# Side-chain substitutions in a nanobody against holo-[acyl-carrier-protein] synthase

The starting design was a 119-residue nanobody modelled against bacterial holo-[acyl-carrier-protein] synthase. Binding was never measured; all structures and effects described here were predicted computationally.

Target sequence: MIVGIGIDIVNIKRFRKKIDENPSLLKRVLTQKEIEIFKEFHDPVPHYAGRFALKEAIIKAAKERLNIKGFKDIEILKESDGSPILVKPTNCKLHISLSHEDDFVVAVAVLEE

Starting nanobody: QVQLAETGGGLVQPGGARTLSCAASESISSLYRMGWYRQAPGKPRELVAEIIRSGFKTYGDSLKGRFTISRDNAANTVNLQMNNLAPEDTALYYCNALRYTNGISREYWGQGTQVTVSS

Folding the sequences together gives this model.
């Protein structure tokens, strides 16, 4: 049974500008491991924006159901093909997906119970 | 249900080496992440090392490059090579795995194996 749905859209250029103006913002949103898995990419910022969008979507889908206190209570790593893998929180049915076109990334999260 | 079995613990002299092994009840290729944690008496459990399916490894900050995690697909084990052991490495070492299937992240723990470094 679906008990929550969340969606978020992030403008990658605006996100990049925010990070450039305040680099500490990235560490407030992403875990160290999330930062590390993309650091060797030519341009990691679109991937960081995707993680931010996914976390926003997850928070909207979960509301108070998963006791998420902040962005770092959510950790999203990646599979070899680049698909996102939710590694925290655990023991919940939380389907996630993202897509991007041009300067935008869209994230969706569906919570089942 | 994934069952994890640790082996390789025991008593070791300071400066010594030891290899811990973790066998899984299913193919380790079906597990997104496997790793090792440790817990000394009165201290919180801490990450020692982990490896995700792509081969990306993460180590705990306090290990100073003395430990190496590796995956052996043929033996279906994840191994922790520990070198230059010191009394502060004395702890119960746990194997950990994370499976991600159909939107569910599920975490599994072994029973642990004791490593004791004599003072």
């Amino acid at each position: 049974m679906i008990v929550g749905i969340g969606i978020d859209i992030v403008n990658i250029k605006r996100f990049r500008k925010k990070i450039d103006e305040n680099p500490s913002l990235l560490k407030r949103v992403l875990t160290q491991k999330e930062i590390e898995i993309f650091k060797e990419f030519h341009d990691p910022v679109p991937h960081y924006a995707g993680r931010f969008a996914l976390k926003e979507a997850i928070i909207k889908a979960a509301k108070e159901r998963l006791n998420i206190k902040g962005f770092k209570d959510i950790e999203i790593l990646k599979e070899s093909d680049g698909s996102p893998i939710l590694v925290k929180p655990t023991n919940c049915k939380l389907h996630i997906s993202l897509s991007h076109e041009d300067d935008f990334v869209v994230a969706v999260a569906v919570l089942e119970e | 249900q994934v069952q994890l079995a640790e082996t390789g613990g025991g008593l070791v002299q300071p400066g010594g080496a030891r290899t811990l092994s973790c066998a899984a009840s299913e193919s380790i290729s079906s597990l997104y992440r496997m790793g090792w944690y440790r817990q000394a008496p009165g201290k919180p459990r801490e990450l020692v090392a982990e490896i995700i399916r792509s081969g990306f490894k993460t180590y705990g900050d306090s290990l100073k490059g003395r430990f190496t995690i590796s995956r052996d697909n043929a033996a279906n084990t994840v191994n922790l090579q520990m070198n230059n052991l010191a009394p502060e490495d004395t702890a119960l070492y746990y194997c950990n795995a994370l499976r991600y299937t159909n939107g569910i992240s599920r975490e599994y723990w072994g029973q642990g194996t004791q490593v004791t470094v004599s003072s």

Numbering runs sequentially along each chain, without an antibody scheme. The nanobody's CDR1 lay against the target's strands, with Y32 among their side chains. CDR2 faced a target helix and formed salt bridges from E50 to target K33 and from R53 to target E79. CDR3 ran alongside target residues 85–94. All substitutions were in the nanobody, each mutant being built on and compared with the best design so far.

## 1. Y32->D

Y32 packed against target L77, K78, E79, I85 and V87 and hydrogen-bonded to the K78 backbone. With aspartate there, predicted affinity decreased. D32 reached only I85, and the R53 salt bridge disappeared. A short, charged side chain probably could not cover this largely hydrophobic patch.

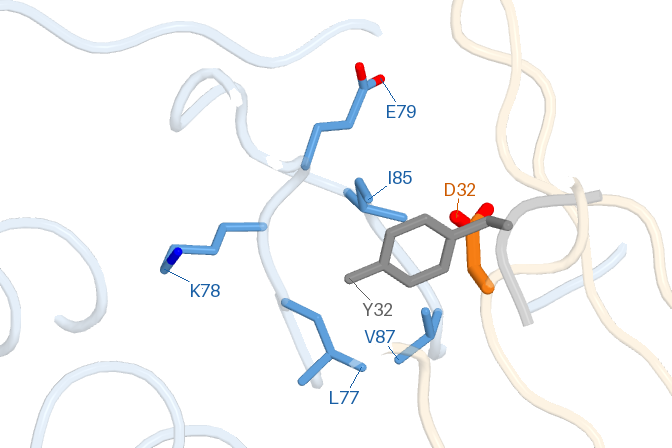
Y32->D beside target L77, K78, E79, I85 and V87, with the old side chain gray, the new one orange and target residues blue. These views use one predicted model apiece and draw its polar contacts as dashes; the text counts only contacts that most of the models share.

## 2. Y32->W

Tryptophan replaced the same tyrosine on the target's strands. Predicted affinity was far lower, and the model could not place the nanobody reliably. The larger ring may not have fitted, and it lacked tyrosine's hydroxyl.

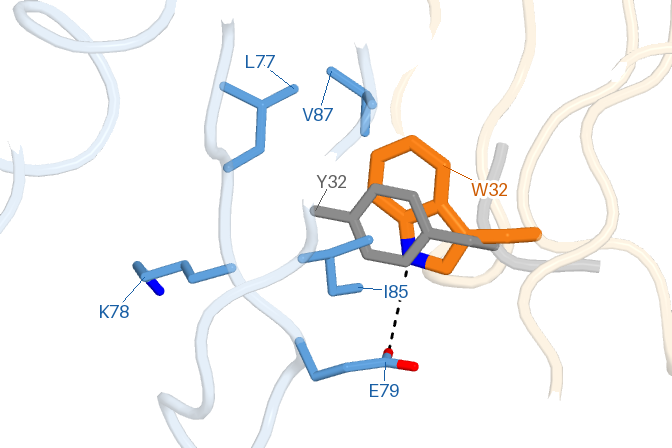
Y32->W with target L77, K78, E79, I85 and V87.

## 3. R33->M + N102->S + G103->V

Nanobody R33 sat near the like charge of target K33, N102 grazed target H95, and G103 shared a backbone hydrogen bond with target L94. The combination was predicted to improve binding and was carried forward. V103 packed against target K93, L94 and H95, while M33 and S102 made only marginal contact. Added packing and relief of charge repulsion were both plausible causes, but could not be separated.

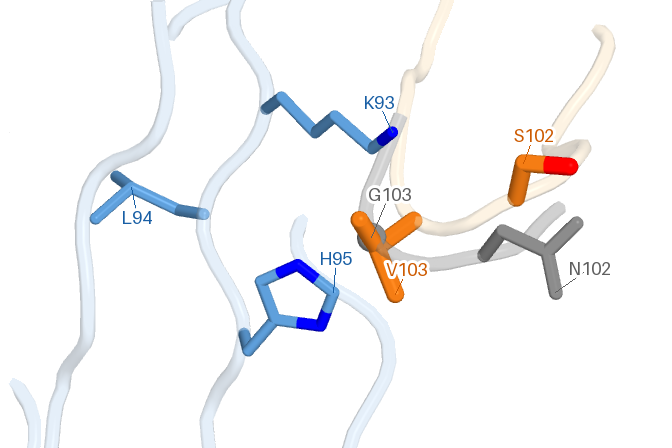
G103->V and N102->S near target K93, L94 and H95.

## 4. Y32->V + L98->Y + R106->F

Y32 covered the strand patch, L98 rested on target V87, and R106 hydrogen-bonded to target N91. Predicted affinity decreased sharply, leaving no dependable binding orientation. Losing the Y32 ring was a likely contributor, given mutant 1, although the other substitutions may have mattered too.

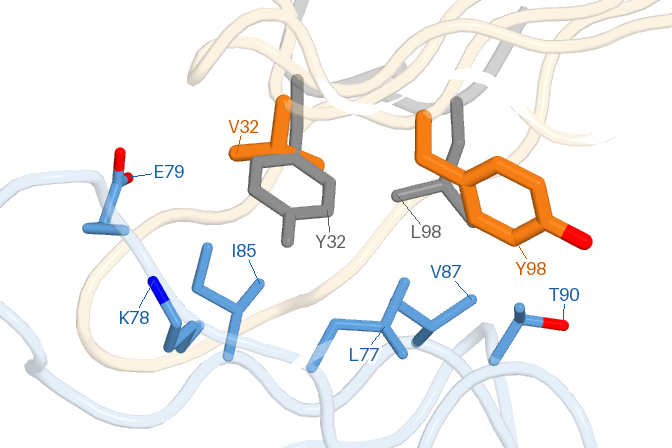
Y32->V and L98->Y among target L77, K78, E79, I85, V87 and T90.

## 5. S105->D

S105 hydrogen-bonded to the backbone of target L86, touched V87 and paired backbone to backbone with N91. Aspartate was predicted to impair binding severely, and no convincing complex emerged. Unlike serine's hydroxyl, a carboxylate cannot donate a hydrogen bond, and burying its charge was probably costly.

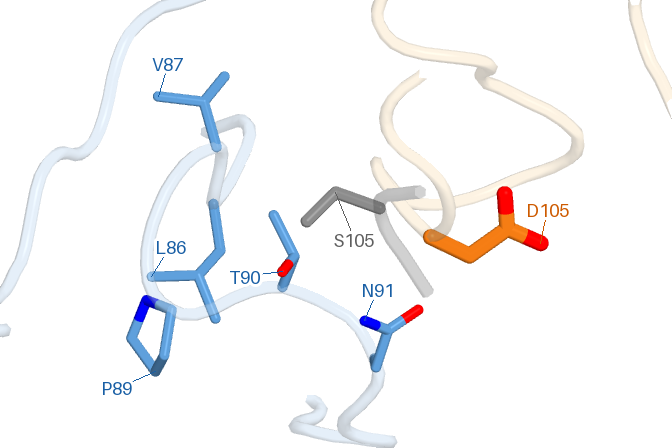
S105->D laid onto the earlier design's pose, with target L86, V87, P89, T90 and N91.

## 6. Y100->V

Y100, in CDR3, lay against target I85. The valine mutant had much lower predicted affinity and an uncertain position on the target. Valine may have been too short to reach I85 or to support the loop's shape.

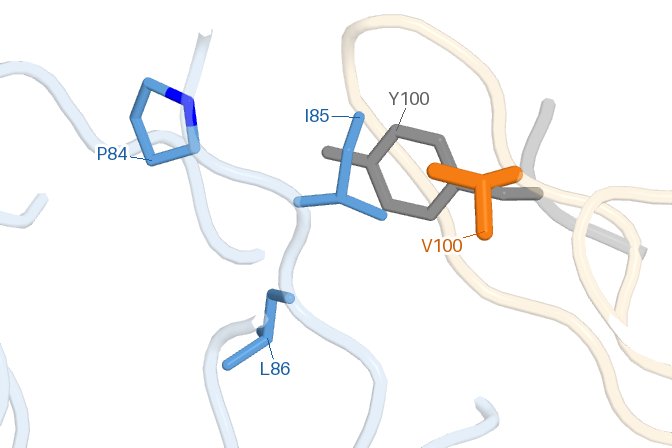
Y100->V beside target P84, I85 and L86.

## 7. R106->Y

R106 formed a hydrogen bond with target N91. With tyrosine, predicted affinity increased, making this the best design so far. Y106 only brushed N91, but new contacts appeared elsewhere: I104 with target C92, S105 with target T90, and a backbone hydrogen bond from Y59 to target Q32. The benefit therefore seemed indirect, perhaps through better seating of CDR3.

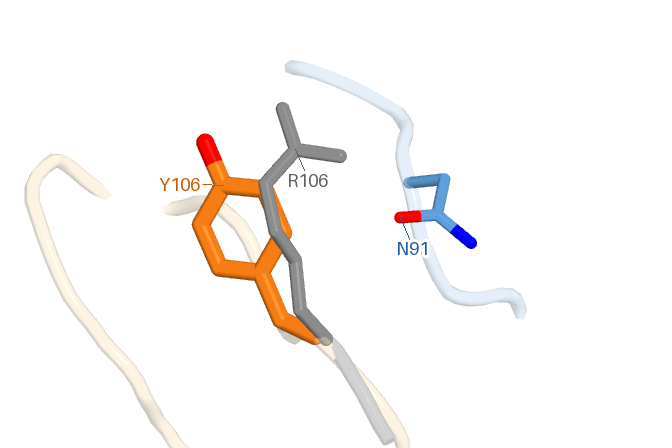
R106->Y next to target N91.

## 8. M33->E

Nanobody M33 lightly touched target K33 and L77. Glutamate was predicted to impair binding greatly, and the complex was no longer modelled with confidence. Any attraction to the lysine may have been outweighed by the cost of placing a carboxylate beside hydrophobic L77.

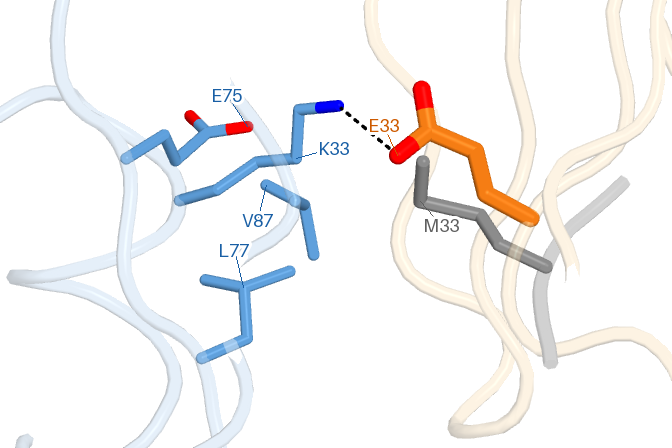
M33->E with target K33, E75, L77 and V87.

## 9. V103->R

V103 packed against target K93, L94 and H95. Predicted affinity was far lower with arginine, which retained only the H95 contact. Its long, positive side chain was probably a poor neighbor for K93.

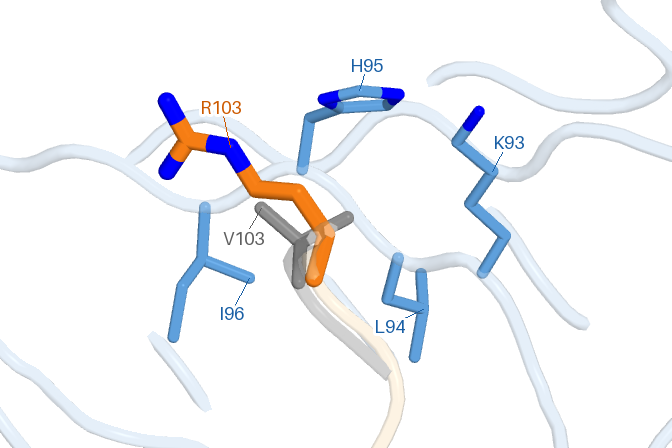
V103->R near target K93, L94, H95 and I96.

## 10. E50->H + S105->M

E50 formed a salt bridge with target K33, while S105 bonded to the target's L86 and N91 backbone. Together, the substitutions decreased predicted affinity. H50 hydrogen-bonded to K33 instead. M105 packed on target I85, V87 and T90 and kept the N91 pairing, but lost the bond to L86. That loss may have mattered, though neither substitution was tested alone.

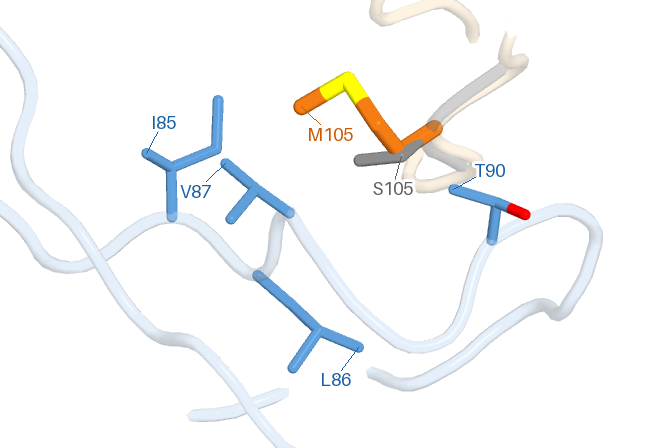
S105->M against target I85, L86, V87 and T90.

## 11. S102->N + I104->L + S105->N

S102 grazed target K93, I104 packed along target N91, C92 and K93, and S105 bonded to the L86 and N91 backbone. Predicted affinity decreased steeply. N105 hydrogen-bonded to the backbone of target L86, P89, N91 and C92, but L104 touched only K93, N102 had no stable contact, and Y59 lost its bond to target Q32. The extra hydrogen bonds apparently did not compensate for poorer fit elsewhere.

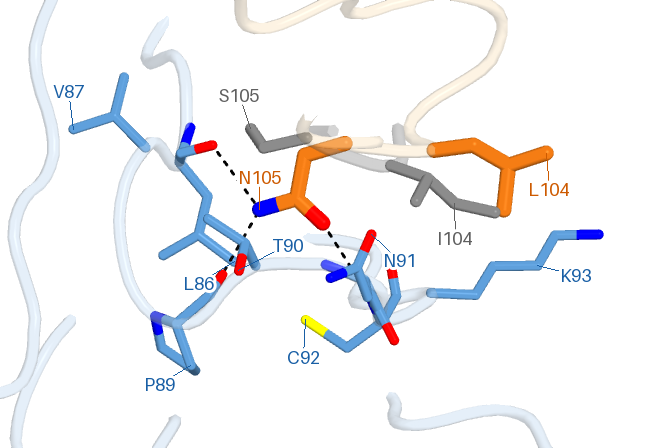
S105->N and I104->L along target L86, V87 and P89–K93.

## 12. V103->H

Histidine replaced the valine lying on target K93, L94 and H95. Predicted affinity was essentially unchanged, and valine was retained. H103 packed against and hydrogen-bonded to H95, and paired with the L94 backbone. These polar contacts appeared to offset the lost packing.

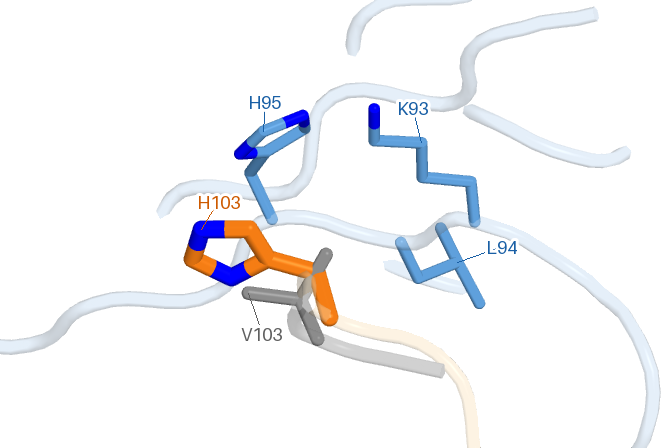
V103->H with target K93, L94 and H95.

## 13. S105->E

S105 still held the target's L86 and N91 backbone and touched V87 and T90. Glutamate gave much lower predicted affinity, with no trustworthy docking arrangement. As with aspartate, this backbone-lined site seemed unsuited to a negative charge.

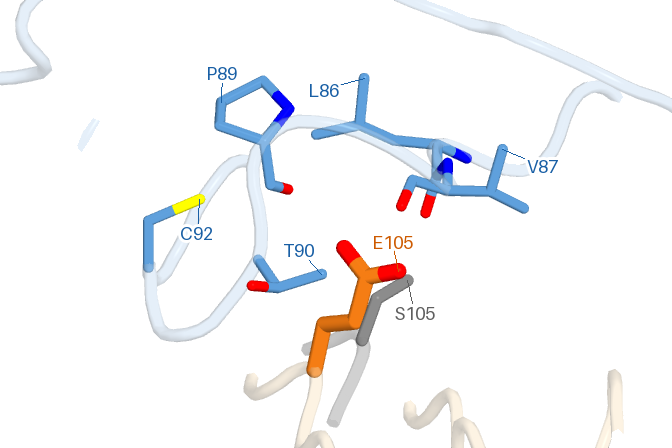
S105->E near target L86, V87, P89, T90 and C92.

## 14. M33->I + V103->G

Nanobody M33 skimmed target K33 and L77, and V103 covered target K93–H95. The pair was predicted to impair binding substantially. I33 reached target V87, but G103 made only faint contact with L94, and the Y59 bond to target Q32 vanished. Removing the valine side chain probably contributed, though isoleucine may also have disturbed the fit.

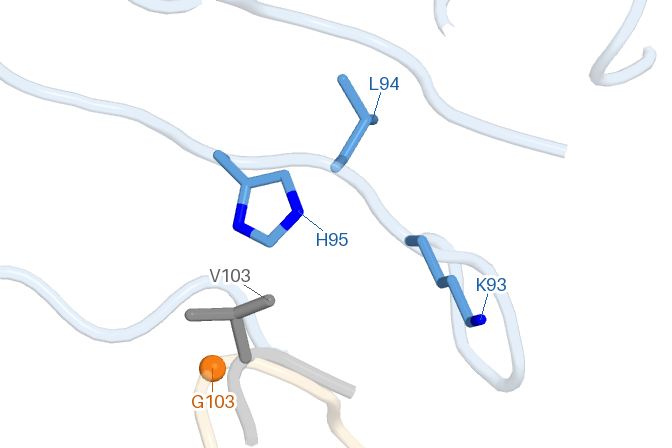
V103->G beside target K93, L94 and H95.

## 15. Y59->R

Y59 hydrogen-bonded through its backbone to target Q32. Predicted affinity was lower with arginine, which made no persistent target contact. Because the lost bond involved the main chain, tyrosine may have helped by holding this segment in position.

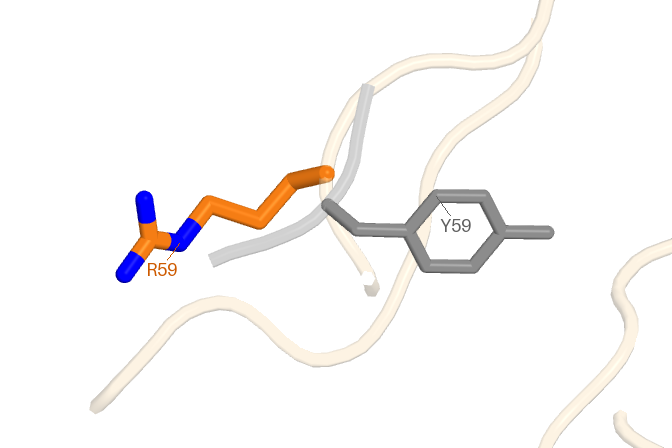
Y59->R, with no target residue close enough to be drawn.

## 16. Y32->F + I52->L + V103->G

Y32 packed on the strands and bonded to the target K78 backbone, I52 grazed target L77 and K78, and V103 covered K93–H95. Predicted affinity decreased. F32 preserved the packing but not the hydrogen bond, L52 resembled I52, and G103 made only a backbone bond to target L94. The missing hydroxyl, the missing valine side chain or both could have been responsible.

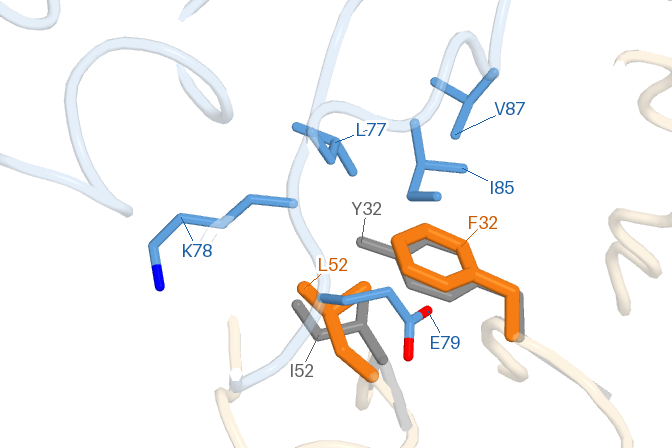
Y32->F and I52->L with target L77, K78, E79, I85 and V87.

## 17. E50->N + I52->L

E50 packed against target K33 and formed a salt bridge with it, while I52 lay at the edge of target L77 and K78. Predicted affinity was higher, and both substitutions were kept. N50 still packed on K33, without the salt bridge, and L52 remained peripheral. The contacts did not explain the gain, but the ion pair appeared dispensable.

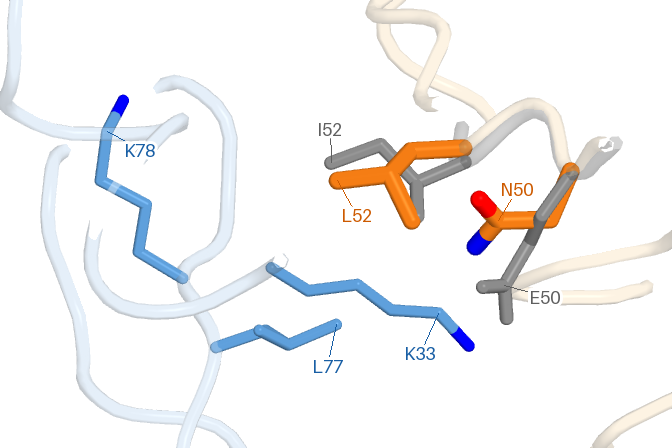
E50->N and I52->L near target K33, L77 and K78.

## 18. Y59->F + L98->A + Y106->L

Y59 bonded to target Q32 through its backbone, L98 packed on target V87, and Y106 brushed target N91. This mutant was predicted to impair binding severely and had no well-defined placement. Shortening L98 may have left a gap over V87, but the individual effects were unresolved.

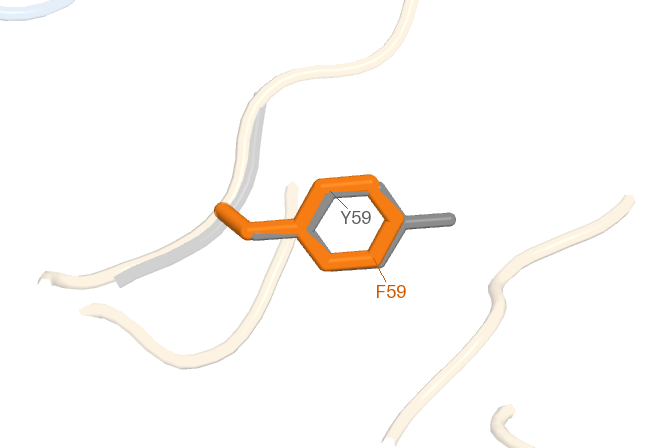
Y59->F laid onto the earlier design's pose, with no target residue close enough to be drawn.

## The final design

Mutant 17 was the best overall, carrying R33->M + E50->N + I52->L + N102->S + G103->V + R106->Y. Its predicted affinity was far higher than that of the starting design, and its interface was modelled confidently.

Final nanobody: QVQLAETGGGLVQPGGARTLSCAASESISSLYMMGWYRQAPGKPRELVANILRSGFKTYGDSLKGRFTISRDNAANTVNLQMNNLAPEDTALYYCNALRYTSVISYEYWGQGTQVTVSS

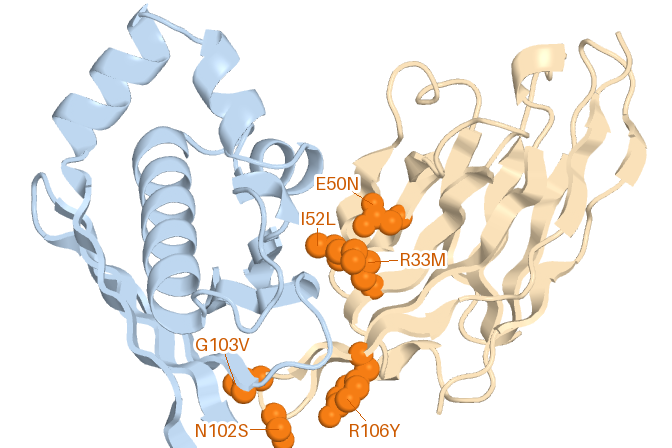
The final complex, with the target pale blue, the nanobody pale orange and side chains that differ from the start as orange spheres.

## What the target asks of a binder

On the target's strands, the predictions favored tyrosine at nanobody position 32, covering L77, I85 and V87 while bonding to the K78 backbone. In CDR3, they favored tyrosine at 100 against target I85, valine or histidine at 103 against target H95, and a small hydrogen-bond donor, serine, at 105. Tyrosine was preferred to arginine at 59 and 106, probably for indirect reasons. L98 and I104 supplied hydrophobic packing, although neither was varied alone.

Around target K33, the best design used neutral M33 and N50. It also retained F56 against target E36 and I37 and the salt bridge from R53 to target E79, neither of which was substituted.

The predictions argued against acidic residues at nanobody positions 32, 33 and 105, arginine at 103, tryptophan at 32 and valine at 100. Overall, they favored well-fitted, uncharged side chains over added charge.